# Engineering an antibody Fv against HigA

The target is the killer suppression protein HigA from *Tannerella*.

Target sequence: MHLFFANSQLEKLCTSHERAVKKYGARCADILFYRLMQMEEAKDLVELSQQAGRFHSLAGNRKGQWACSLLGGLRLIFVPGAHGEMVLKEITAPYLTITEITDYHH

Starting Fv, numbered sequentially along each chain: VH: EVQLVQSGAEVKKPGASVKVSCKASGYNFTRSIMHWVRQAPGQGLEWIGGIMPMWNRIVYRRKFQGRVTMTADTSTSTVYMELSSLRSEDTAVYYCARHGTRPGQIVWGQGTLVTVSS VL: DVQVTQSPSSLSASVGDRVTITCRSSDSVDPDDEYSFLSWYLHKPGKAPQLLIYEVSKRASGVPDRFSGSGSGTDFTLTISSLQPEDFATYYCMQSTVLTLTFGQGTKVEIK

A model of the two together, with the target as the first chain:
């Protein structure tokens, strides 16, 4: 699937291993980039949900969002489709937009 | 079909270096992981290092840290492994090994015999 | 570095025997650790290693059902329910991440 990023900070973290290492450490950065590779390789969300990483849809106030596991309680949050109001009429491939990297502590 | 084709056998003297190549075809080179593994005569399989070509992210086994250099050339879909300061114990068959998003499912190259003899 | 230890280092068995090989890792392979995996390989001289079991217990395509894998945490087992003549080989467990592979030292299975 083709990936979009909700903001430039996420794009920098998800396209620079060095920046991700500085923020999250080496192991978490390696997991992040593995998750991004899984998302790019998968044809659709069904295929993606069958891979390791706990790729799943969210419920409640996050309905319509998806998540996968990083290190510890840290999660990568994304939505199906291109972020914002843009529709890519010439591209028929499924899209994912990375929206958040968040800690799931209670 | 996924294919990994390695460079030919090499004979080296102690203290020299060797550079082995692995040319990949039949998959998206930048969206997969390449590893180097060796097997010395009468020994088991030994992992040397791994590279994620898309990000030029490289991890070496600690034993080889400082003697091994791995590089990727995305324009030719080729990964290289260079091992320096060779010893007789480095005599082995060297394999490149590839996986996609399933790390346990590996496709292997044909192997490259490196002989280190005085 | 992750350490992976197999037992036994070698064994002798007859056709039809049940064979069990164990593998212990220094790092846990937790089902909830969506980054670390355990696999089993068969290796014969002059051939590339052959995948038998991936993700602890899943048989690779074309692998006979006499091969099974089990275990959790740090302790894993490969079982051959009825040894066949083509099964004499060296068997490796392997713990992997996307960027690292760690092999056990191997178990040589010899026919009596």
């Amino acid at each position: 699937m083709h990936l979009f990023f909700a903001n430039s900070q996420l794009e920098k973290l998800c396209t620079s291993h060095e920046r991700a290492v500085k923020k999250y450490g080496a192991r978490c950065a390696d997991i992040l980039f593995y998750r991004l590779m899984q998302m790019e390789e998968a044809k659709d969300l069904v295929e993606l949900s069958q891979q390791a990483g706990r790729f799943h849809s969210l419920a409640g106030n996050r309905k319509g969002q998806w998540a996968c596991s990083l290190l510890g309680g840290l999660r990568l949050i994304f939505v199906p489709g291109a972020h914002g109001e843009m529709v890519l009429k010439e591209i028929t491939a499924p899209y994912l937009t990375i929206t958040e990297i968040t800690d799931y502590h209670h | 079909e996924v294919q990994l084709v390695q460079s030919g056998a090499e004979v080296k003297k102690p203290g020299a270096s060797v550079k082995v190549s692995c040319k990949a075809s039949g998959y998206n080179f930048t969206r997969s992981i390449m590893h180097w593994v060796r097997q010395a005569p009468g020994q088991g399989l030994e992992w040397i290092g791994g590279i994620m070509p898309m990000w030029n992210r490289i991890v070496y086994r600690r034993k080889f840290q400082g003697r091994v250099t791995m590089t990727a050339d995305t324009s030719t879909s080729t990964v290289y492994m260079e091992l320096s300061s060779l010893r007789s114990e480095d005599t082995a068959v060297y394999y490149c090994a590839r996986h996609g998003t399933r790390p346990g499912q590996i496709v292997w190259g044909q192997g490259t015999l490196v002989t280190v003899s005085s | 570095d992750v350490q992976v230890t197999q037992s036994p280092s070698s064994l002798s068995a007859s056709v039809g025997d049940r064979v069990t090989i164990t593998c212990r890792s220094s790092d846990s392979v937790d089902p909830d650790d969506e980054y670390s995996f355990l696999s089993w390989y068969l290796h014969k001289p002059g051939k590339a290693p052959q995948l038998l079991i991936y993700e602890v217990s899943k048989r690779a395509s074309g692998v006979p059902d006499r091969f099974s894998g089990s275990g959790s945490g740090t302790d894993f087992t490969l079982t051959i329910s009825s040894l066949q003549p083509e099964d004499f080989a060296t068997y490796y467990c392997m713990q992997s991440t996307v960027l690292t592979l760690t092999f056990g030292q191997g178990t040589k299975v010899e026919i009596k």

All structures and binding outcomes here are computational predictions, and none has been measured.

## Round 1: heavy-chain Arg57→Phe

Heavy-chain Arg57→Phe is a predicted loss for binding. In CDR-H2, the arginine rests against target His17 and forms a salt bridge with target Asp30. Phenylalanine keeps the histidine contact and reaches target Phe33, but cannot pair with a carboxylate. Although neighboring binder residues gain packing, the lost charge pair seems to matter more. The starting Fv remains the template, the best design so far.

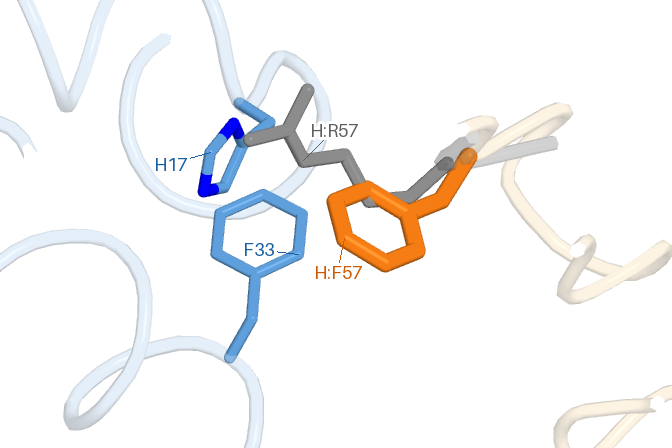
Heavy-chain Arg57→Phe with the old binder laid onto the new pose, showing the old side chain in gray, the new in orange, and target His17 and Phe33 in blue. Throughout, dashed lines are the polar contacts of just the one model drawn; a bond that most other predictions lack is treated as absent in the text.

## Round 2: heavy-chain Met54→Phe

With heavy-chain Met54→Phe, the Fv is predicted to bind more tightly. The CDR-H2 methionine has no stable contact, whereas phenylalanine lies against target Thr15. Heavy-chain Trp55 also gains a hydrogen bond to the target Cys14 backbone, heavy-chain Asn28 gains one to target Glu40, and heavy-chain Met52 meets target Phe33. The rigid ring may help seat the whole loop. The edit enters the template.

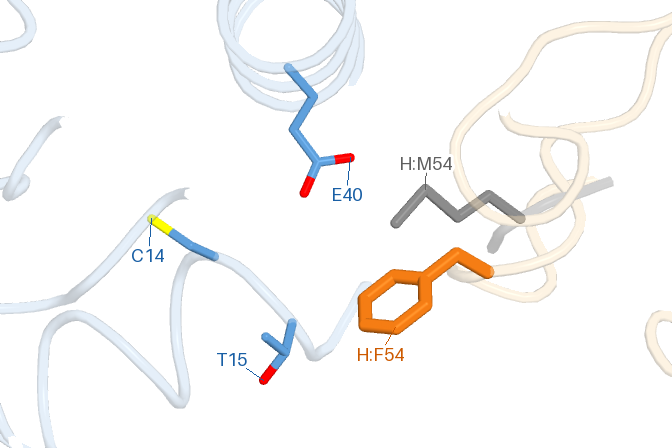
Heavy-chain Met54→Phe with target Cys14, Thr15 and Glu40.

## Round 3: light-chain Thr97→Asp

Light-chain Thr97→Asp moves predicted binding upward. The CDR-L3 threonine makes no lasting contact, while aspartate forms a salt bridge with target Arg27. This pairing of opposite charges probably outweighs the hydrogen bonds lost by heavy-chain Asn28 and Thr101. The edit is carried forward.

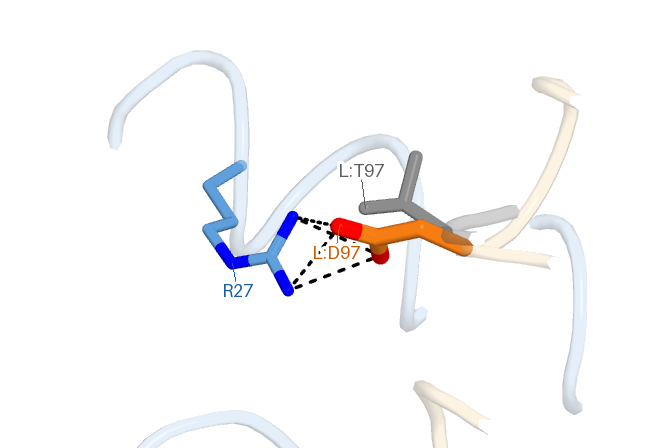
Light-chain Thr97→Asp with target Arg27.

## Round 4: light-chain Leu99→Asn

The prediction for light-chain Leu99→Asn is that binding stays about flat. The CDR-L3 leucine only grazes target Asp30, and the asparagine amide donates a hydrogen bond to it. Elsewhere, heavy-chain Arg102 loses its salt bridge with target Glu41. A chemically sensible new bond brings no net benefit, and the template keeps leucine.

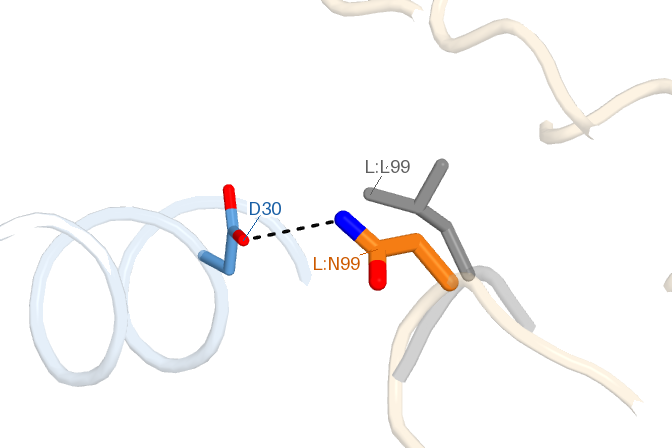
Light-chain Leu99→Asn with target Asp30.

## Round 5: heavy-chain Met52→Phe

Heavy-chain Met52→Phe is a large loss for predicted binding. Both side chains contact target Phe33 and Met37 from CDR-H2. With the ring present, however, heavy-chain Trp55 loses target Met37, and heavy-chain Arg102 loses its packing and salt bridge with target Glu41. Flexible methionine may fit a space where phenylalanine displaces its neighbors. The template keeps methionine.

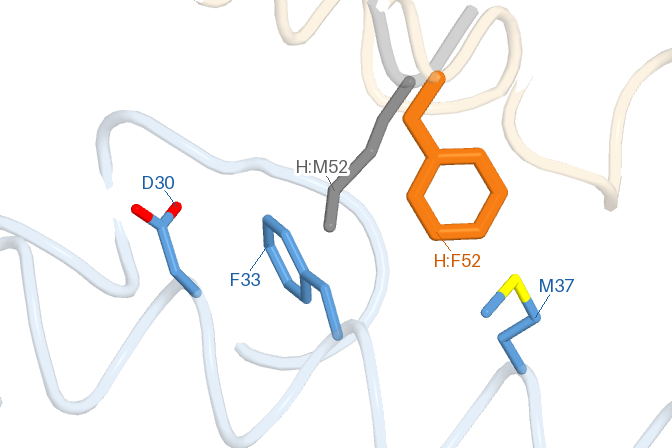
Heavy-chain Met52→Phe with target Asp30, Phe33 and Met37.

## Round 6: heavy-chain Arg102→Lys

With heavy-chain Arg102→Lys, the Fv is expected to bind about as tightly. The CDR-H3 arginine forms salt bridges with target Glu41 and Glu47 and hydrogen-bonds to the backbone of the former. Lysine retains only the bridge to target Glu47, while heavy-chain Thr101 gains contacts with target Tyr34 and Glu41. The broader arginine network seems dispensable, though the template is unchanged.

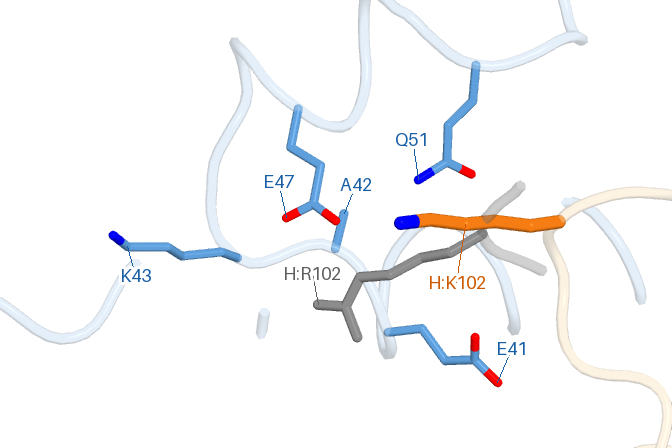
Heavy-chain Arg102→Lys with target Glu41, Glu47 and nearby residues.

## Round 7: heavy-chain Phe54→Ile

Heavy-chain Phe54→Ile sends predicted binding sharply downward. Isoleucine loses the ring's contact with target Thr15, and the adjacent heavy-chain Trp55 gives up its hydrogen bond to target Cys14 and its packing against target Leu36 and Met37. Since methionine also trails phenylalanine here, the shape of the ring seems to matter beyond simple hydrophobicity. Phenylalanine stays.

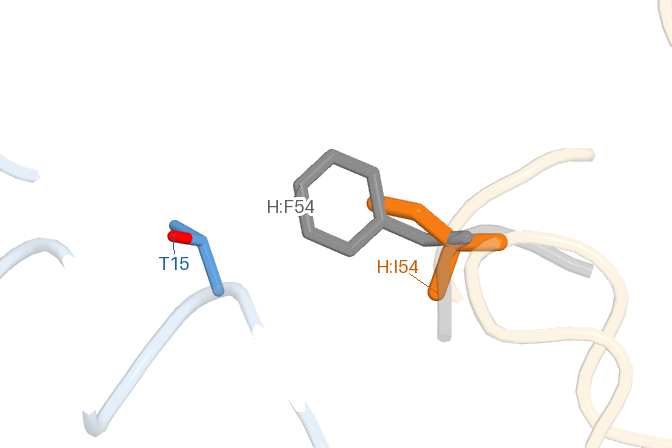
Heavy-chain Phe54→Ile with target Thr15.

## Round 8: heavy-chain Arg31→Lys

For heavy-chain Arg31→Lys, computed binding is essentially flat. Either residue at this CDR-H1 position lies against target Glu40 and forms a salt bridge with it, so the two positive groups appear interchangeable. The template retains arginine.

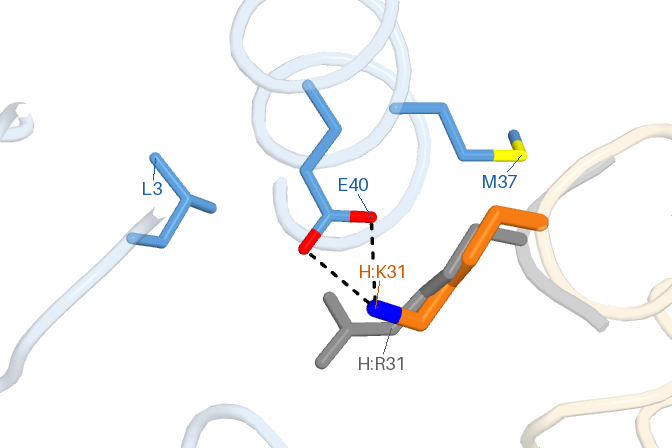
Heavy-chain Arg31→Lys with target Leu3, Met37 and Glu40.

## Round 9: light-chain Leu99→Tyr

Light-chain Leu99→Tyr is a severe predicted loss for binding. Tyrosine presses against target Asp30, which leucine only brushes. Meanwhile, heavy-chain Met52 loses target Phe33, and heavy-chain Trp55 loses target Met37. Because the smaller asparagine is tolerated, bulk is a likelier cause than polarity, perhaps through a shift in how CDR-H2 sits. The edit is dropped.

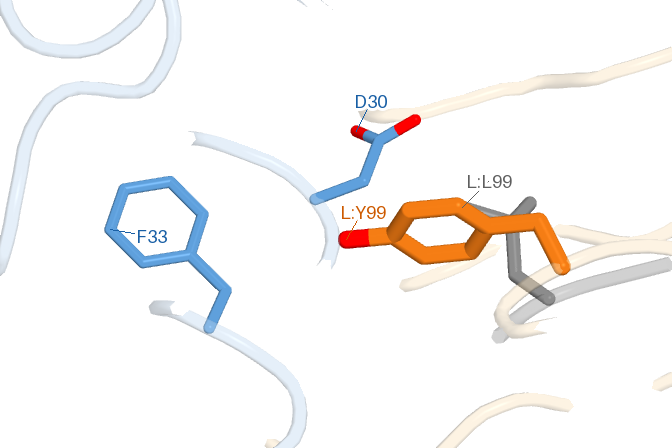
Light-chain Leu99→Tyr with target Asp30 and Phe33.

## Round 10: light-chain Asp32→Gln

With light-chain Asp32→Gln, the modelled Fv binds about as tightly as before. The CDR-L1 aspartate forms a salt bridge with target Arg54, whereas neutral glutamine hydrogen-bonds to that residue through its own backbone. A negative charge appears optional here, and the template stands.

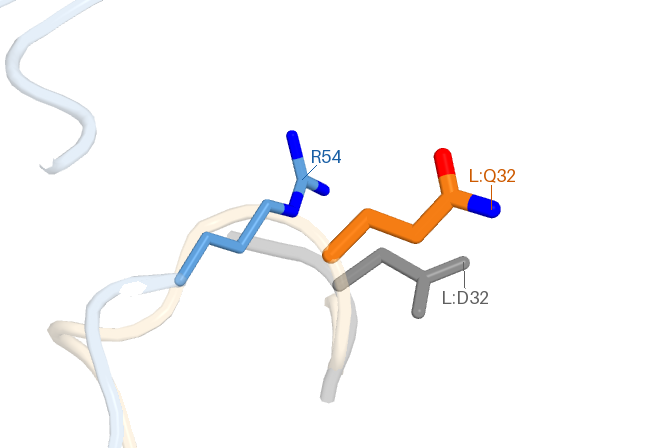
Light-chain Asp32→Gln with target Arg54.

## Round 11: heavy-chain Ser32→Thr

Heavy-chain Ser32→Thr moves predicted binding in neither direction. Both residues only skim target Met37 from CDR-H1, and the added methyl group finds no new partner. Serine remains in the template.

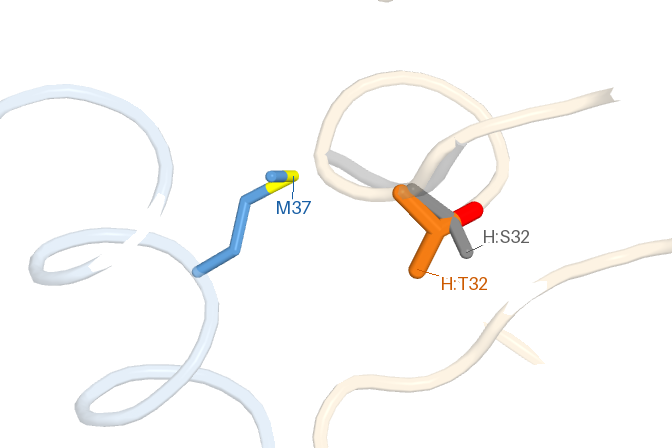
Heavy-chain Ser32→Thr with target Met37.

## Round 12: light-chain Glu34→Ser

The prediction for light-chain Glu34→Ser is roughly level binding. The CDR-L1 glutamate hydrogen-bonds to the target Gly53 backbone and pairs with target Arg54. Serine instead makes hydrogen bonds to target Arg35 and Ser69, while the bond from its own backbone to target Arg35 persists. One polar network apparently substitutes for another. The template keeps glutamate.

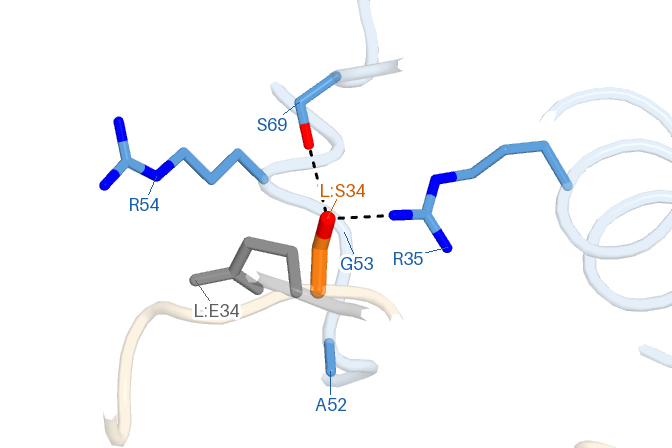
Light-chain Glu34→Ser with target Arg35, Gly53, Arg54 and Ser69.

## Round 13: heavy-chain Arg102→Ile

Heavy-chain Arg102→Ile is predicted to be binding-neutral. Isoleucine forfeits the salt bridges to target Glu41 and Glu47 and has no persistent contact of its own. Other CDR-H3 contacts rearrange, with heavy-chain His99 replacing heavy-chain Thr101 against target Tyr34. The bridges may be worth little once the cost of stripping water from their charges is paid. The edit is not retained.

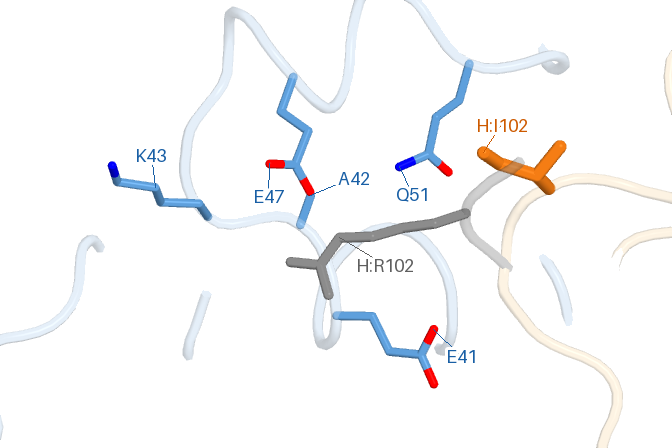
Heavy-chain Arg102→Ile with target Glu41, Glu47 and nearby residues.

## Round 14: light-chain Glu55→Tyr

With light-chain Glu55→Tyr, the Fv is predicted to hold its target about equally well. The CDR-L2 glutamate scarcely reaches target Ala52. Tyrosine lies against target Gln51 and Ala52 and hydrogen-bonds to the alanine backbone. The contacts do not explain why this brings no gain, and the template stays as it is.

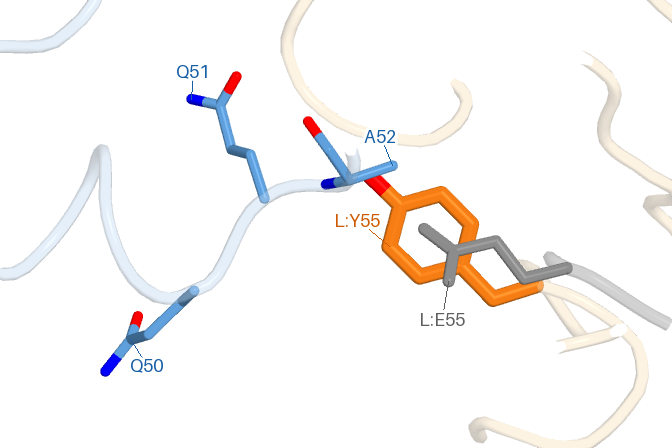
Light-chain Glu55→Tyr with target Gln50, Gln51 and Ala52.

## Round 15: light-chain Asp97→Ser

Light-chain Asp97→Ser moves computed binding downward. The salt bridge with target Arg27 gives way to a glancing contact. Both serine and threonine fall short of aspartate here, which suggests that a neutral hydroxyl cannot replace the negative charge. Aspartate stays in the template.

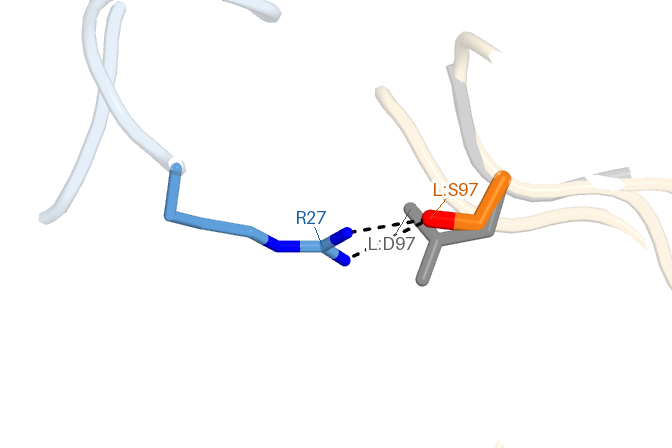
Light-chain Asp97→Ser with target Arg27.

## Round 16: heavy-chain Arg31→Phe

For heavy-chain Arg31→Phe, predicted binding is up. Phenylalanine gives up the salt bridge with target Glu40 but still lies against that residue, and it also reaches target Leu3, Leu36 and Met37. Heavy-chain Asn28 now hydrogen-bonds to the glutamate, while heavy-chain Trp55 releases target Leu36. Covering this nonpolar patch is probably worth more than the charge pair offered by arginine or lysine. The edit joins the template.

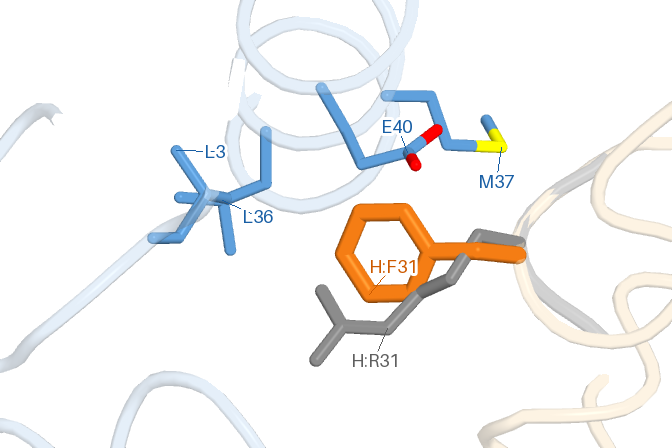
Heavy-chain Arg31→Phe with target Leu3, Leu36, Met37 and Glu40.

## Round 17: heavy-chain Arg102→Pro

Heavy-chain Arg102→Pro is computed to be neutral for binding. Proline abandons the network with target Glu41 and Glu47 and only grazes target Gln51. Together with the lysine and isoleucine results, this suggests that the side chain here contributes little overall. The template keeps arginine.

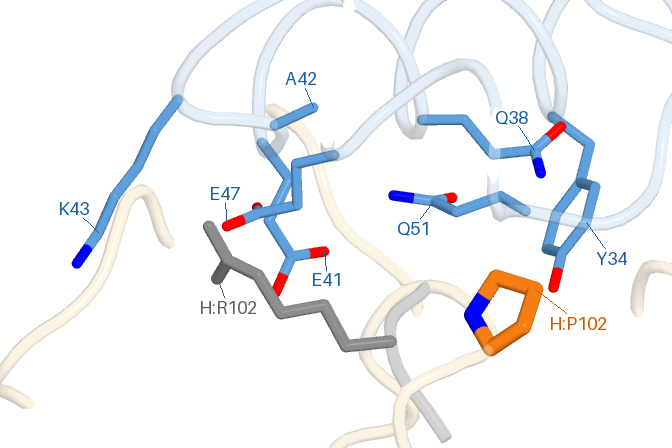
Heavy-chain Arg102→Pro with target Glu41, Glu47, Gln51 and nearby residues.

## Round 18: light-chain Tyr35→Thr

With light-chain Tyr35→Thr, the Fv is expected to bind much as before. The CDR-L1 tyrosine lies across target Arg27, Ile31 and Leu71. Threonine keeps the isoleucine contact and hydrogen-bonds to the arginine, which also gains a salt bridge from light-chain Asp33. These polar contacts may offset the lost ring packing. The edit is not carried forward.

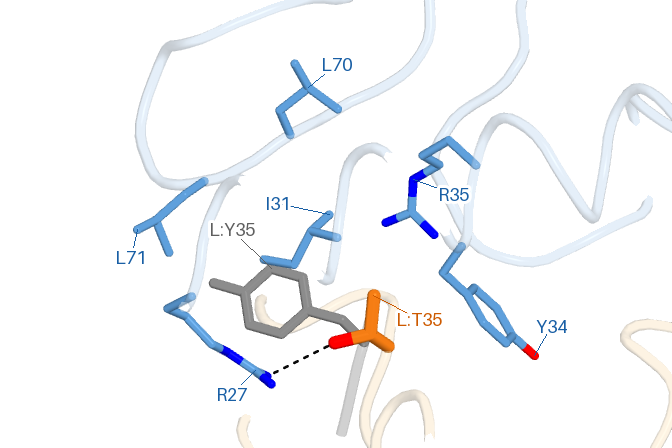
Light-chain Tyr35→Thr with target Arg27, Ile31, Leu71 and nearby residues.

## The best design and what HigA favors

The best design of the series combines heavy-chain Arg31→Phe/Met54→Phe with light-chain Thr97→Asp. It is predicted to bind far better than the starting Fv, and its interface is modelled with confidence.

Final Fv: VH: EVQLVQSGAEVKKPGASVKVSCKASGYNFTFSIMHWVRQAPGQGLEWIGGIMPFWNRIVYRRKFQGRVTMTADTSTSTVYMELSSLRSEDTAVYYCARHGTRPGQIVWGQGTLVTVSS VL: DVQVTQSPSSLSASVGDRVTITCRSSDSVDPDDEYSFLSWYLHKPGKAPQLLIYEVSKRASGVPDRFSGSGSGTDFTLTISSLQPEDFATYYCMQSDVLTLTFGQGTKVEIK

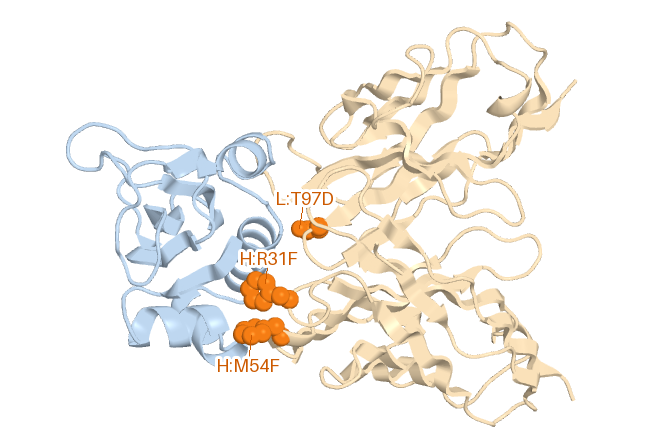
The final complex, with HigA in pale blue, the Fv in pale orange, and the side chains that differ from the start as orange spheres.

The predictions favor a well-fitted nonpolar heavy-chain surface. Heavy-chain Phe31 covers target Leu3, Leu36 and Met37, and heavy-chain Phe54 sets a ring against target Thr15. The flexible heavy-chain Met52 joins heavy-chain Trp55 against target Phe33 and Met37. That tryptophan is never edited, so its role is inferred, but it loses target Met37 in every large predicted decline.

The predictions also favor specific charges: a positive side chain at heavy-chain position 57 for target Asp30, and a negative one at light-chain position 97 for target Arg27. Other salt bridges appear less important, since heavy-chain position 102 and light-chain positions 32 and 34 each accept an uncharged residue when edited singly.

The choices to avoid, by these predictions, are bulky rings at heavy-chain position 52 or light-chain position 99, an aliphatic replacement for heavy-chain Phe54, and removal of either favored charge.